Side-chain substitutions in a minibinder against a DUF3127 protein

The starting design was a 69-residue, three-helix minibinder seated against the strands of a DUF3127 domain-containing protein from Bacteroidota. All structures and binding effects described here were computed, and none were measured.

Target sequence: MHITGKLFEIGPPQQVSESFKKRNFVVEYIENPQYPEYISFELIQDKCDLLDGFTEKEEITVHFNLRGRKWTNPEGVVKYFNALQAWRLEKSNKSNDAAASNLSPSDLEDDLPF

Starting binder: PLSEAERARRTREIFASFNRQLAARGLRPVELEPASRDDAVMLYPPVAALARRVGNDEGLRRFVELIAQ

The predicted pose of the binder on its target:
Amino acid sequence: MHITGKLFEIGPPQQVSESFKKRNFVVEYIENPQYPEYISFELIQDKCDLLDGFTEKEEITVHFNLRGRKWTNPEGVVKYFNALQAWRLEKSNKSNDAAASNLSPSDLEDDLPF
Amino acid sequence: PLSEAERARRTREIFASFNRQLAARGLRPVELEPASRDDAVMLYPPVAALARRVGNDEGLRRFVELIAQ
């Protein structure tokens, strides 16, 4: 599975134990401009390094697996756990090439909110 | 690199240790399919909570070692 969106947040690596690390990141995904979606993805172990060389605000394509497990706790209450496990990240920079060709940068850039 | 049969065996041993401690507290056993590396993200929180609840730090350590493989 894959989606394309803006890299909104790069989480720090977390060493959960001596032998297990993970890293979260958030993608801003917009199907409806009035309702942006903020999708958290997880990278585990060696995949944590996939974020090296990416910066916030870049448009990226995330390739991921949708994972889900059922857990019945000791009281007999059923819980469901989901994860979006990323396995490949790509930069989506096609618009930058078009922006550089014919037009003033100020006419093609989104106004930064600063 | 662990085979599927070895993962299944180790998963059973880890949860047998938790289930003995749950039984001592009058609680129902936890049933789980053999854990894989990809399950680590989803299952670490509930297994860590279980380990804190019954005081089984060794069971948690073994679980983390299994899913790190």

The binder's second helix lay across the target's strands, with Met42 against the target's Arg67 to Arg69 and Phe81 to Ala83. Binder residues Phe15, Val30, Leu32, Pro46, Val47 and Leu50 gathered around the target's Trp71, while Asp38, Asp39 and Arg53 formed salt bridges to the target's Arg67, Arg69 and Glu75, respectively. Each round altered the binder and was compared with the reference, the best design up to that point.

Round 1. Leu32 to Val ranked about level with the starting design, which remained the reference. Both side chains reached from the binder's loop to the target's Trp71, so a smaller hydrophobic group apparently served equally well.

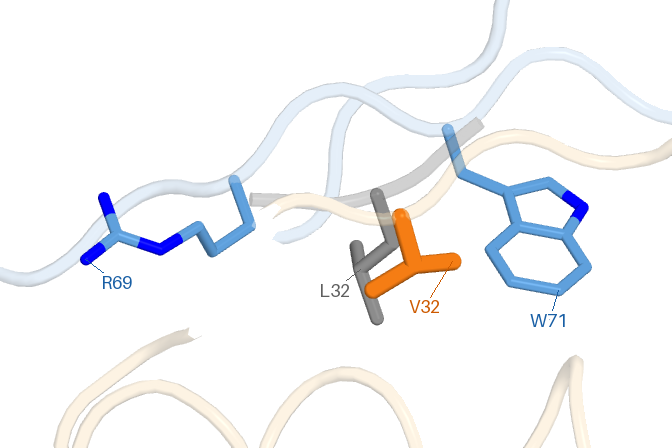
Leu32 to Val beside the target's Arg69 and Trp71, with the old side chain gray, the new one orange and target residues blue. Only one of the repeated predictions is pictured each time, with dashes for its possible hydrogen bonds; some don't hold up in repeat predictions, and the text doesn't count them.

Round 2. Met42 to Asp underperformed badly in silico and was dropped. Methionine had lain against the target's Arg67, Gly68, Arg69, Phe81, Asn82 and Ala83; with aspartate, the binder could not be placed reliably. Despite the nearby arginines, burying a short, charged group here was probably costly.

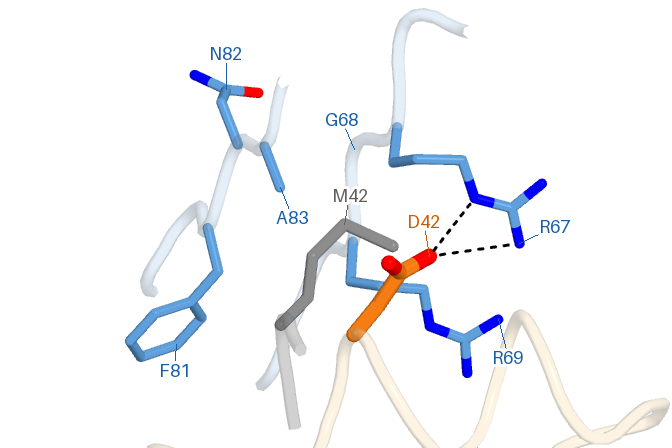
Met42 to Asp with the target's Arg67 to Arg69 and Phe81 to Ala83.

Round 3. Phe15 to Tyr ranked lower and was not kept. Phenylalanine had reached from the first helix to the target's Trp71, whereas the variant's placement was uncertain. The added hydroxyl may have suited these hydrophobic surroundings poorly.

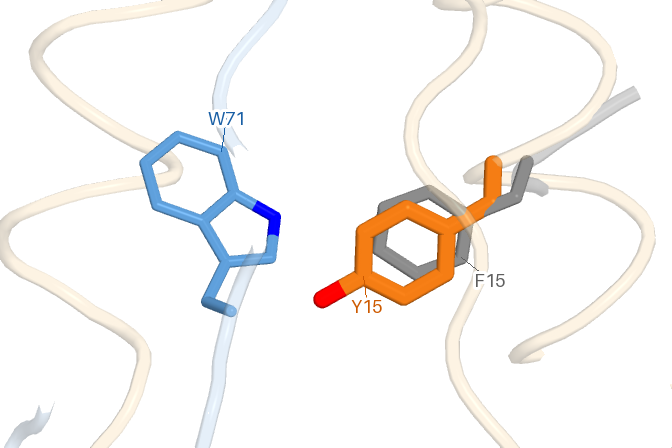
Phe15 to Tyr near the target's Trp71.

Round 4. Pro46 to Ala was inferior by the score, so proline stayed. Alanine still touched the target's Trp71 and Phe81, and the binder's Asp38 gained contact with the target's Gln85. The contacts do not explain the loss, though proline's ring may fit the aromatic pair more closely.

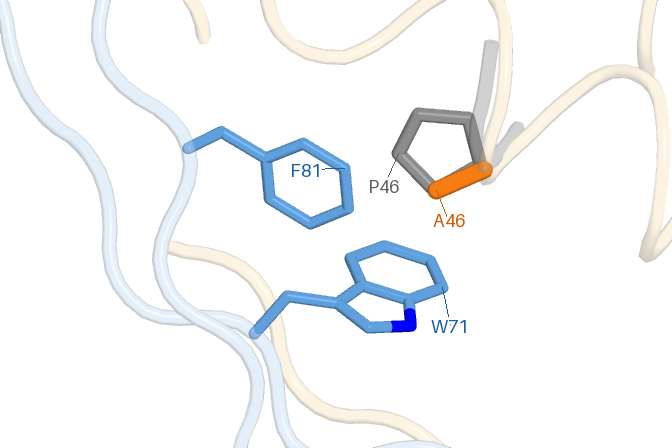
Pro46 to Ala with the target's Trp71 and Phe81.

Round 5. Met42 to Leu outperformed the starting design in silico and became the reference. Leucine met the same target residues, Arg67 to Arg69 and Phe81 to Ala83. Its branched, less flexible side chain plausibly filled that patch more snugly.

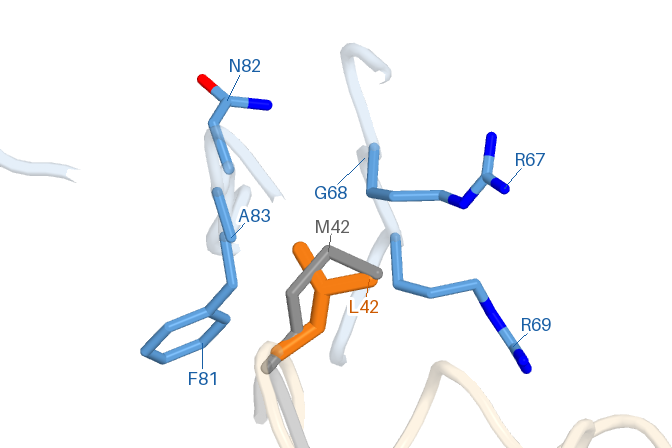
Met42 to Leu with the target's Arg67 to Arg69 and Phe81 to Ala83.

Round 6. Phe15 to Met was computed to be strongly unfavorable and was discarded. Methionine kept no consistent hold on the target's Trp71. The binder's Leu43 also lost Trp71, and its Ala68 lost a backbone hydrogen bond to the target's Gln45. Together with the tyrosine result, this suggested a preference for a wholly nonpolar ring.

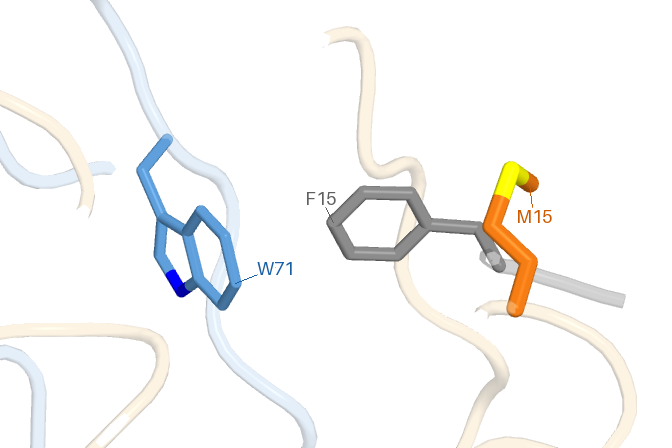
Phe15 to Met near the target's Trp71.

Round 7. Asp39 to His ranked higher and was carried forward. The salt bridge to the target's Arg69 gave way to histidine resting against both Arg67 and Arg69. The binder's Leu43 gained the target's Phe81, while its Arg28 lost the target's Gly76. A ring lying along the arginines may have been worth more than an exposed charge pair.

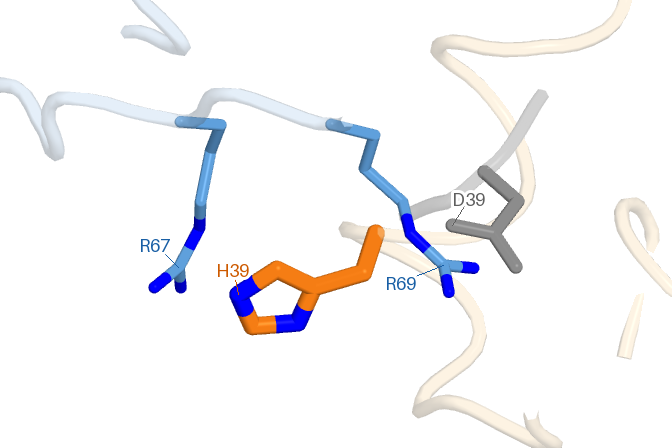
Asp39 to His with the target's Arg67 and Arg69.

Round 8. Leu32 to Phe, Glu33 to Pro and Arg37 to Asn together ranked far lower, leaving the reference unchanged. Leu32 had by now only grazed the target's Arg69; phenylalanine reached Trp71. Proline preserved the backbone hydrogen bond to Arg69, and asparagine lost arginine's faint contact with the target's Ile44 and Gln45. These modest changes neither explain the drop nor single out a cause.

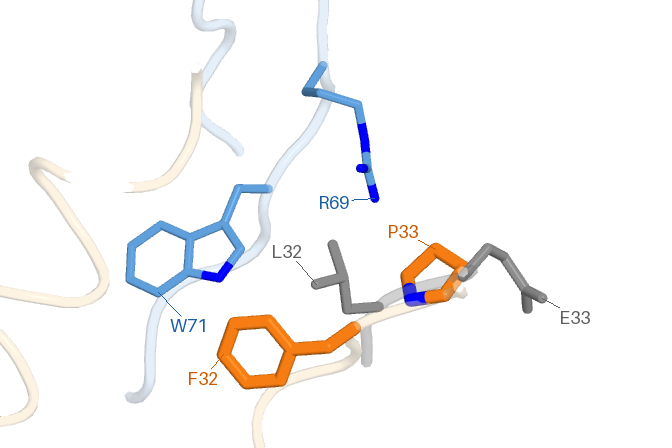
Glu33 to Pro and Leu32 to Phe with the target's Arg69 and Trp71.

Round 9. Arg28 to Thr, Ala35 to Glu and Leu42 to Asn were, as a set, far inferior by the score and were not adopted. Thr28 added a hydrogen bond to the target's Pro74 backbone, and Glu35 formed a salt bridge with its Arg69. Asn42 hydrogen-bonded to the backbone of the target's Arg67 and Phe81 but gave up much of leucine's packing, and the binder's Glu33 lost its bond to Arg69. A polar residue at 42 is a plausible cause, given the aspartate result, but was not isolated here.

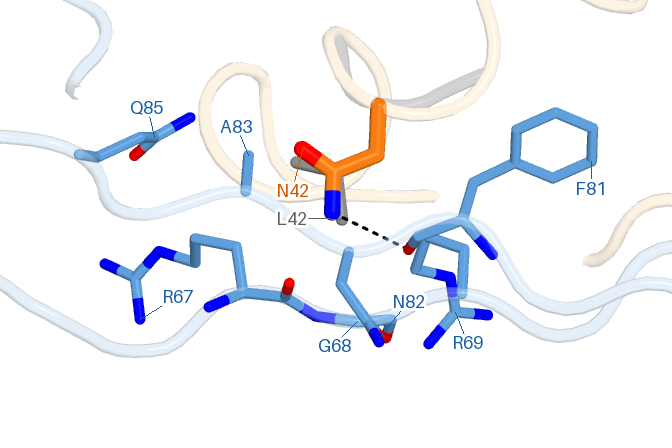
Leu42 to Asn with the target's Arg67 to Arg69, Phe81 to Ala83 and Gln85.

Round 10. Leu42 to Met underperformed by a wide margin in silico, so leucine was retained. This restored the original residue, now alongside the binder's His39, and it touched the same target residues as leucine. The contacts therefore gave no explanation, but the repeated preference pointed to side-chain shape.

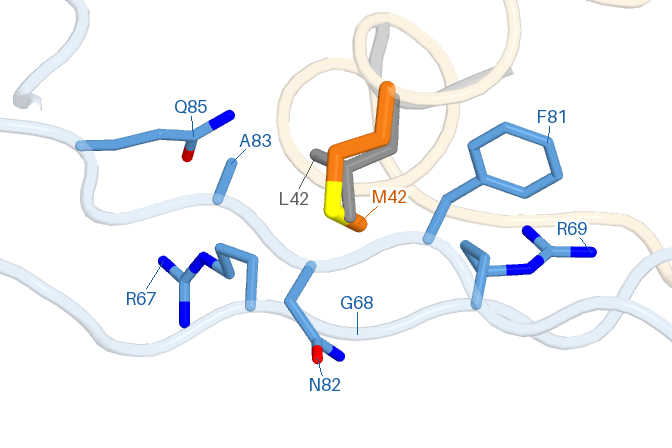
Leu42 to Met with the target's Arg67 to Arg69, Phe81 to Ala83 and Gln85.

Round 11. Glu33 to Asp, Ala40 to Leu and Leu43 to Phe were jointly superior by the score, and all entered the reference. Phe43 kept leucine's contacts with the target's Arg69, Trp71 and Phe81 and added Lys70. Asp33 also met Lys70, while the backbone hydrogen bond to Arg69 passed from binder residue 33 to Pro34. The binder's Glu31 gained a main-chain hydrogen bond with the target's Thr72, though its Leu50 left Trp71. Leu40 made no lasting contact. A larger ring among the target's aromatics could have helped, but the credit cannot be divided.

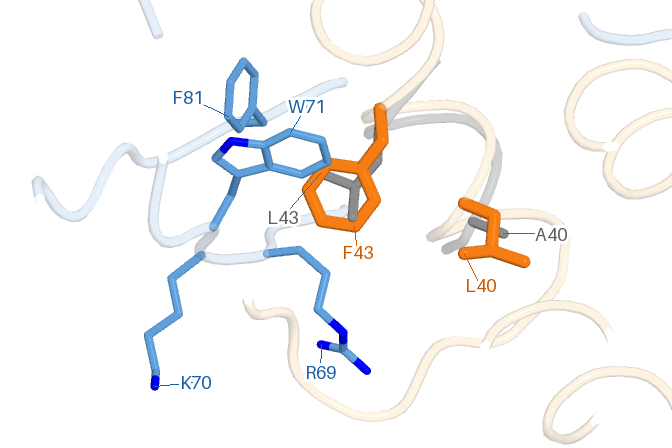
Leu43 to Phe and Ala40 to Leu with the target's Arg69, Lys70, Trp71 and Phe81.

Round 12. Glu31 to Leu was computed to be roughly neutral, and the reference stood. The main-chain hydrogen bond with the target's Thr72 survived, and leucine added side-chain contact there. Elsewhere, the binder's His39 gained a hydrogen bond to the target's Arg69 and its Asp33 lost Lys70. The backbone at 31 seemed to matter more than the charge.

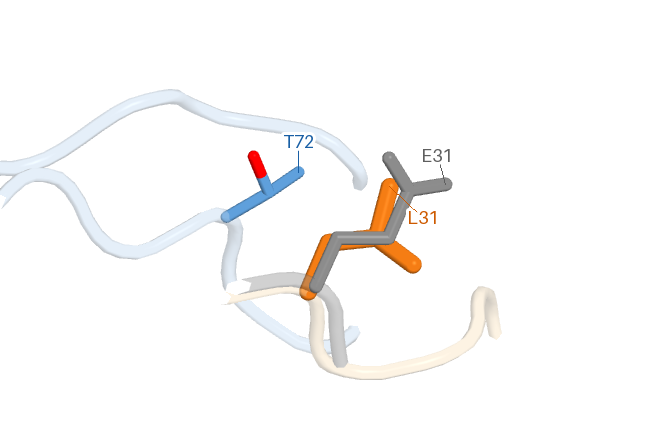
Glu31 to Leu beside the target's Thr72.

Round 13. Glu31 to Gly ranked lower and was set aside. Glycine merely brushed the target's Lys70, Trp71 and Thr72, and the main-chain hydrogen bond disappeared. Since leucine had kept that bond, glycine's flexibility may have loosened the loop's pairing with the target strand.

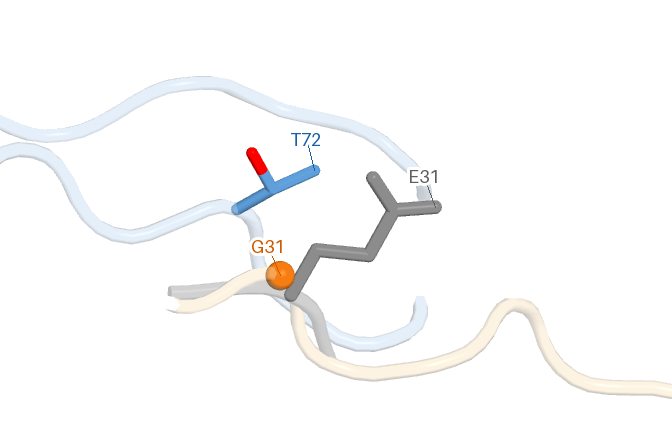
Glu31 to Gly beside the target's Thr72.

Round 14. Pro34 to Leu, Val41 to Thr and Arg53 to Asn were computed to be highly unfavorable together, and none was kept. In the reference, Pro34 had hydrogen-bonded through its backbone to the target's Arg69, Val41 had sat against Phe20 and Ile44, and Arg53 had paired with Glu75. The variant had no dependable placement. Altered loop geometry, added polarity or the lost charge could each have contributed.

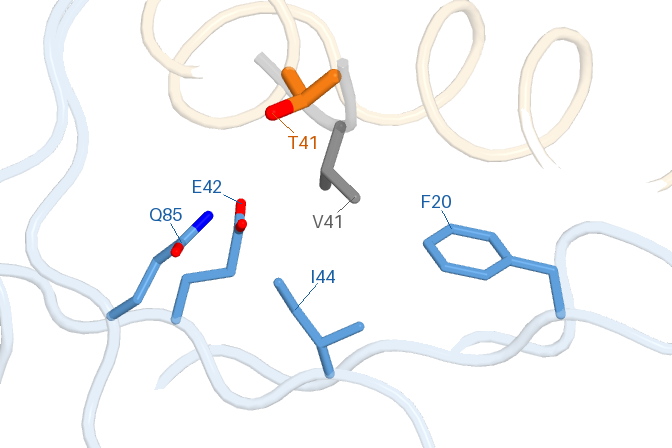
Val41 to Thr, with the variant laid onto the earlier design's pose, near the target's Phe20, Glu42, Ile44 and Gln85.

Round 15. Pro29 to Lys, Ile67 to Ala and Ala68 to Phe ranked far below the reference and were dropped. Pro29 had only skimmed the target's Thr72 and Asn73, but Ile67 and Ala68, on the third helix, had covered its Phe20, with Ala68 also meeting Ser19 and Gln45. The variant's position on the target was unresolved. Shrinking one side chain and enlarging its neighbor may have spoiled that fit, though neither was tested alone.

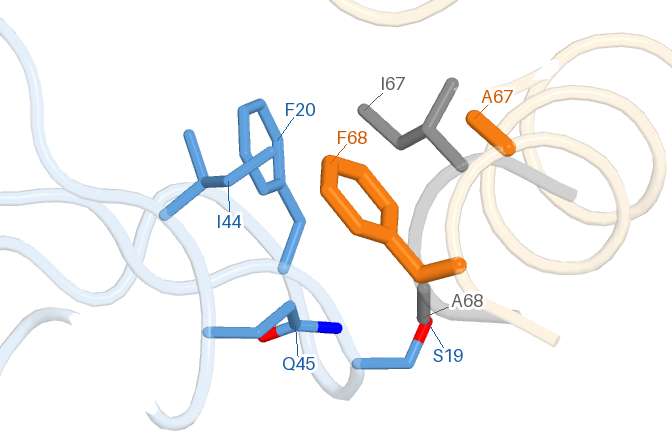
Ala68 to Phe and Ile67 to Ala with the target's Ser19, Phe20, Ile44 and Gln45.

Round 16. Pro46 to Asn underperformed in silico, and proline again stayed. Asparagine kept the target's Trp71 but lost Phe81, and the binder's Leu42 lost the target's Arg69. As with alanine, the result suggested that proline's compact, nonpolar ring suited this aromatic pair.

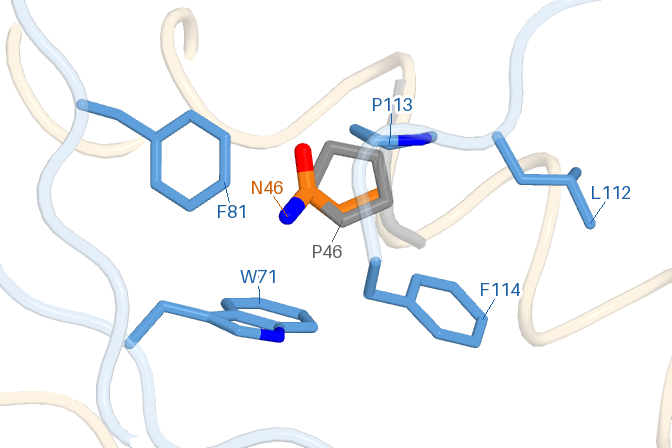
Pro46 to Asn with the target's Trp71, Phe81 and Leu112 to Phe114.

The best design was the one from round 11, carrying Glu33 to Asp, Asp39 to His, Ala40 to Leu, Met42 to Leu and Leu43 to Phe. It ranked far above the start, with a confidently predicted interface.

Final binder: PLSEAERARRTREIFASFNRQLAARGLRPVELDPASRDHLVLFYPPVAALARRVGNDEGLRRFVELIAQ

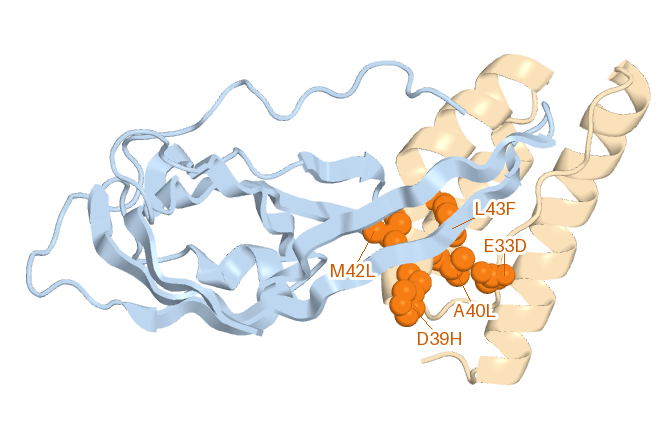
The final complex, with the target pale blue, the binder pale orange and side chains that differ from the start as orange spheres.

For this target, the predictions favored a hydrophobic center: leucine at binder position 42, on the strands bearing the target's Arg67 and Phe81, and nonpolar rings at binder positions 15 and 46, against the target's Trp71. Phenylalanine at 43 fitted that pattern, although it was only tested in combination. Beside the target's Arg67 and Arg69, histidine at binder position 39 was preferred to aspartate. Position 31 accepted either glutamate or leucine, both of which kept the backbone paired with the target's Thr72. The best model also retained the binder's Val41, Ile67 and Ala68 around the target's Phe20, and salt bridges from its Asp38 and Arg53, none tested singly. The predictions argued against polar residues or methionine at 42, tyrosine or methionine at 15, alanine or asparagine at 46, and glycine at 31.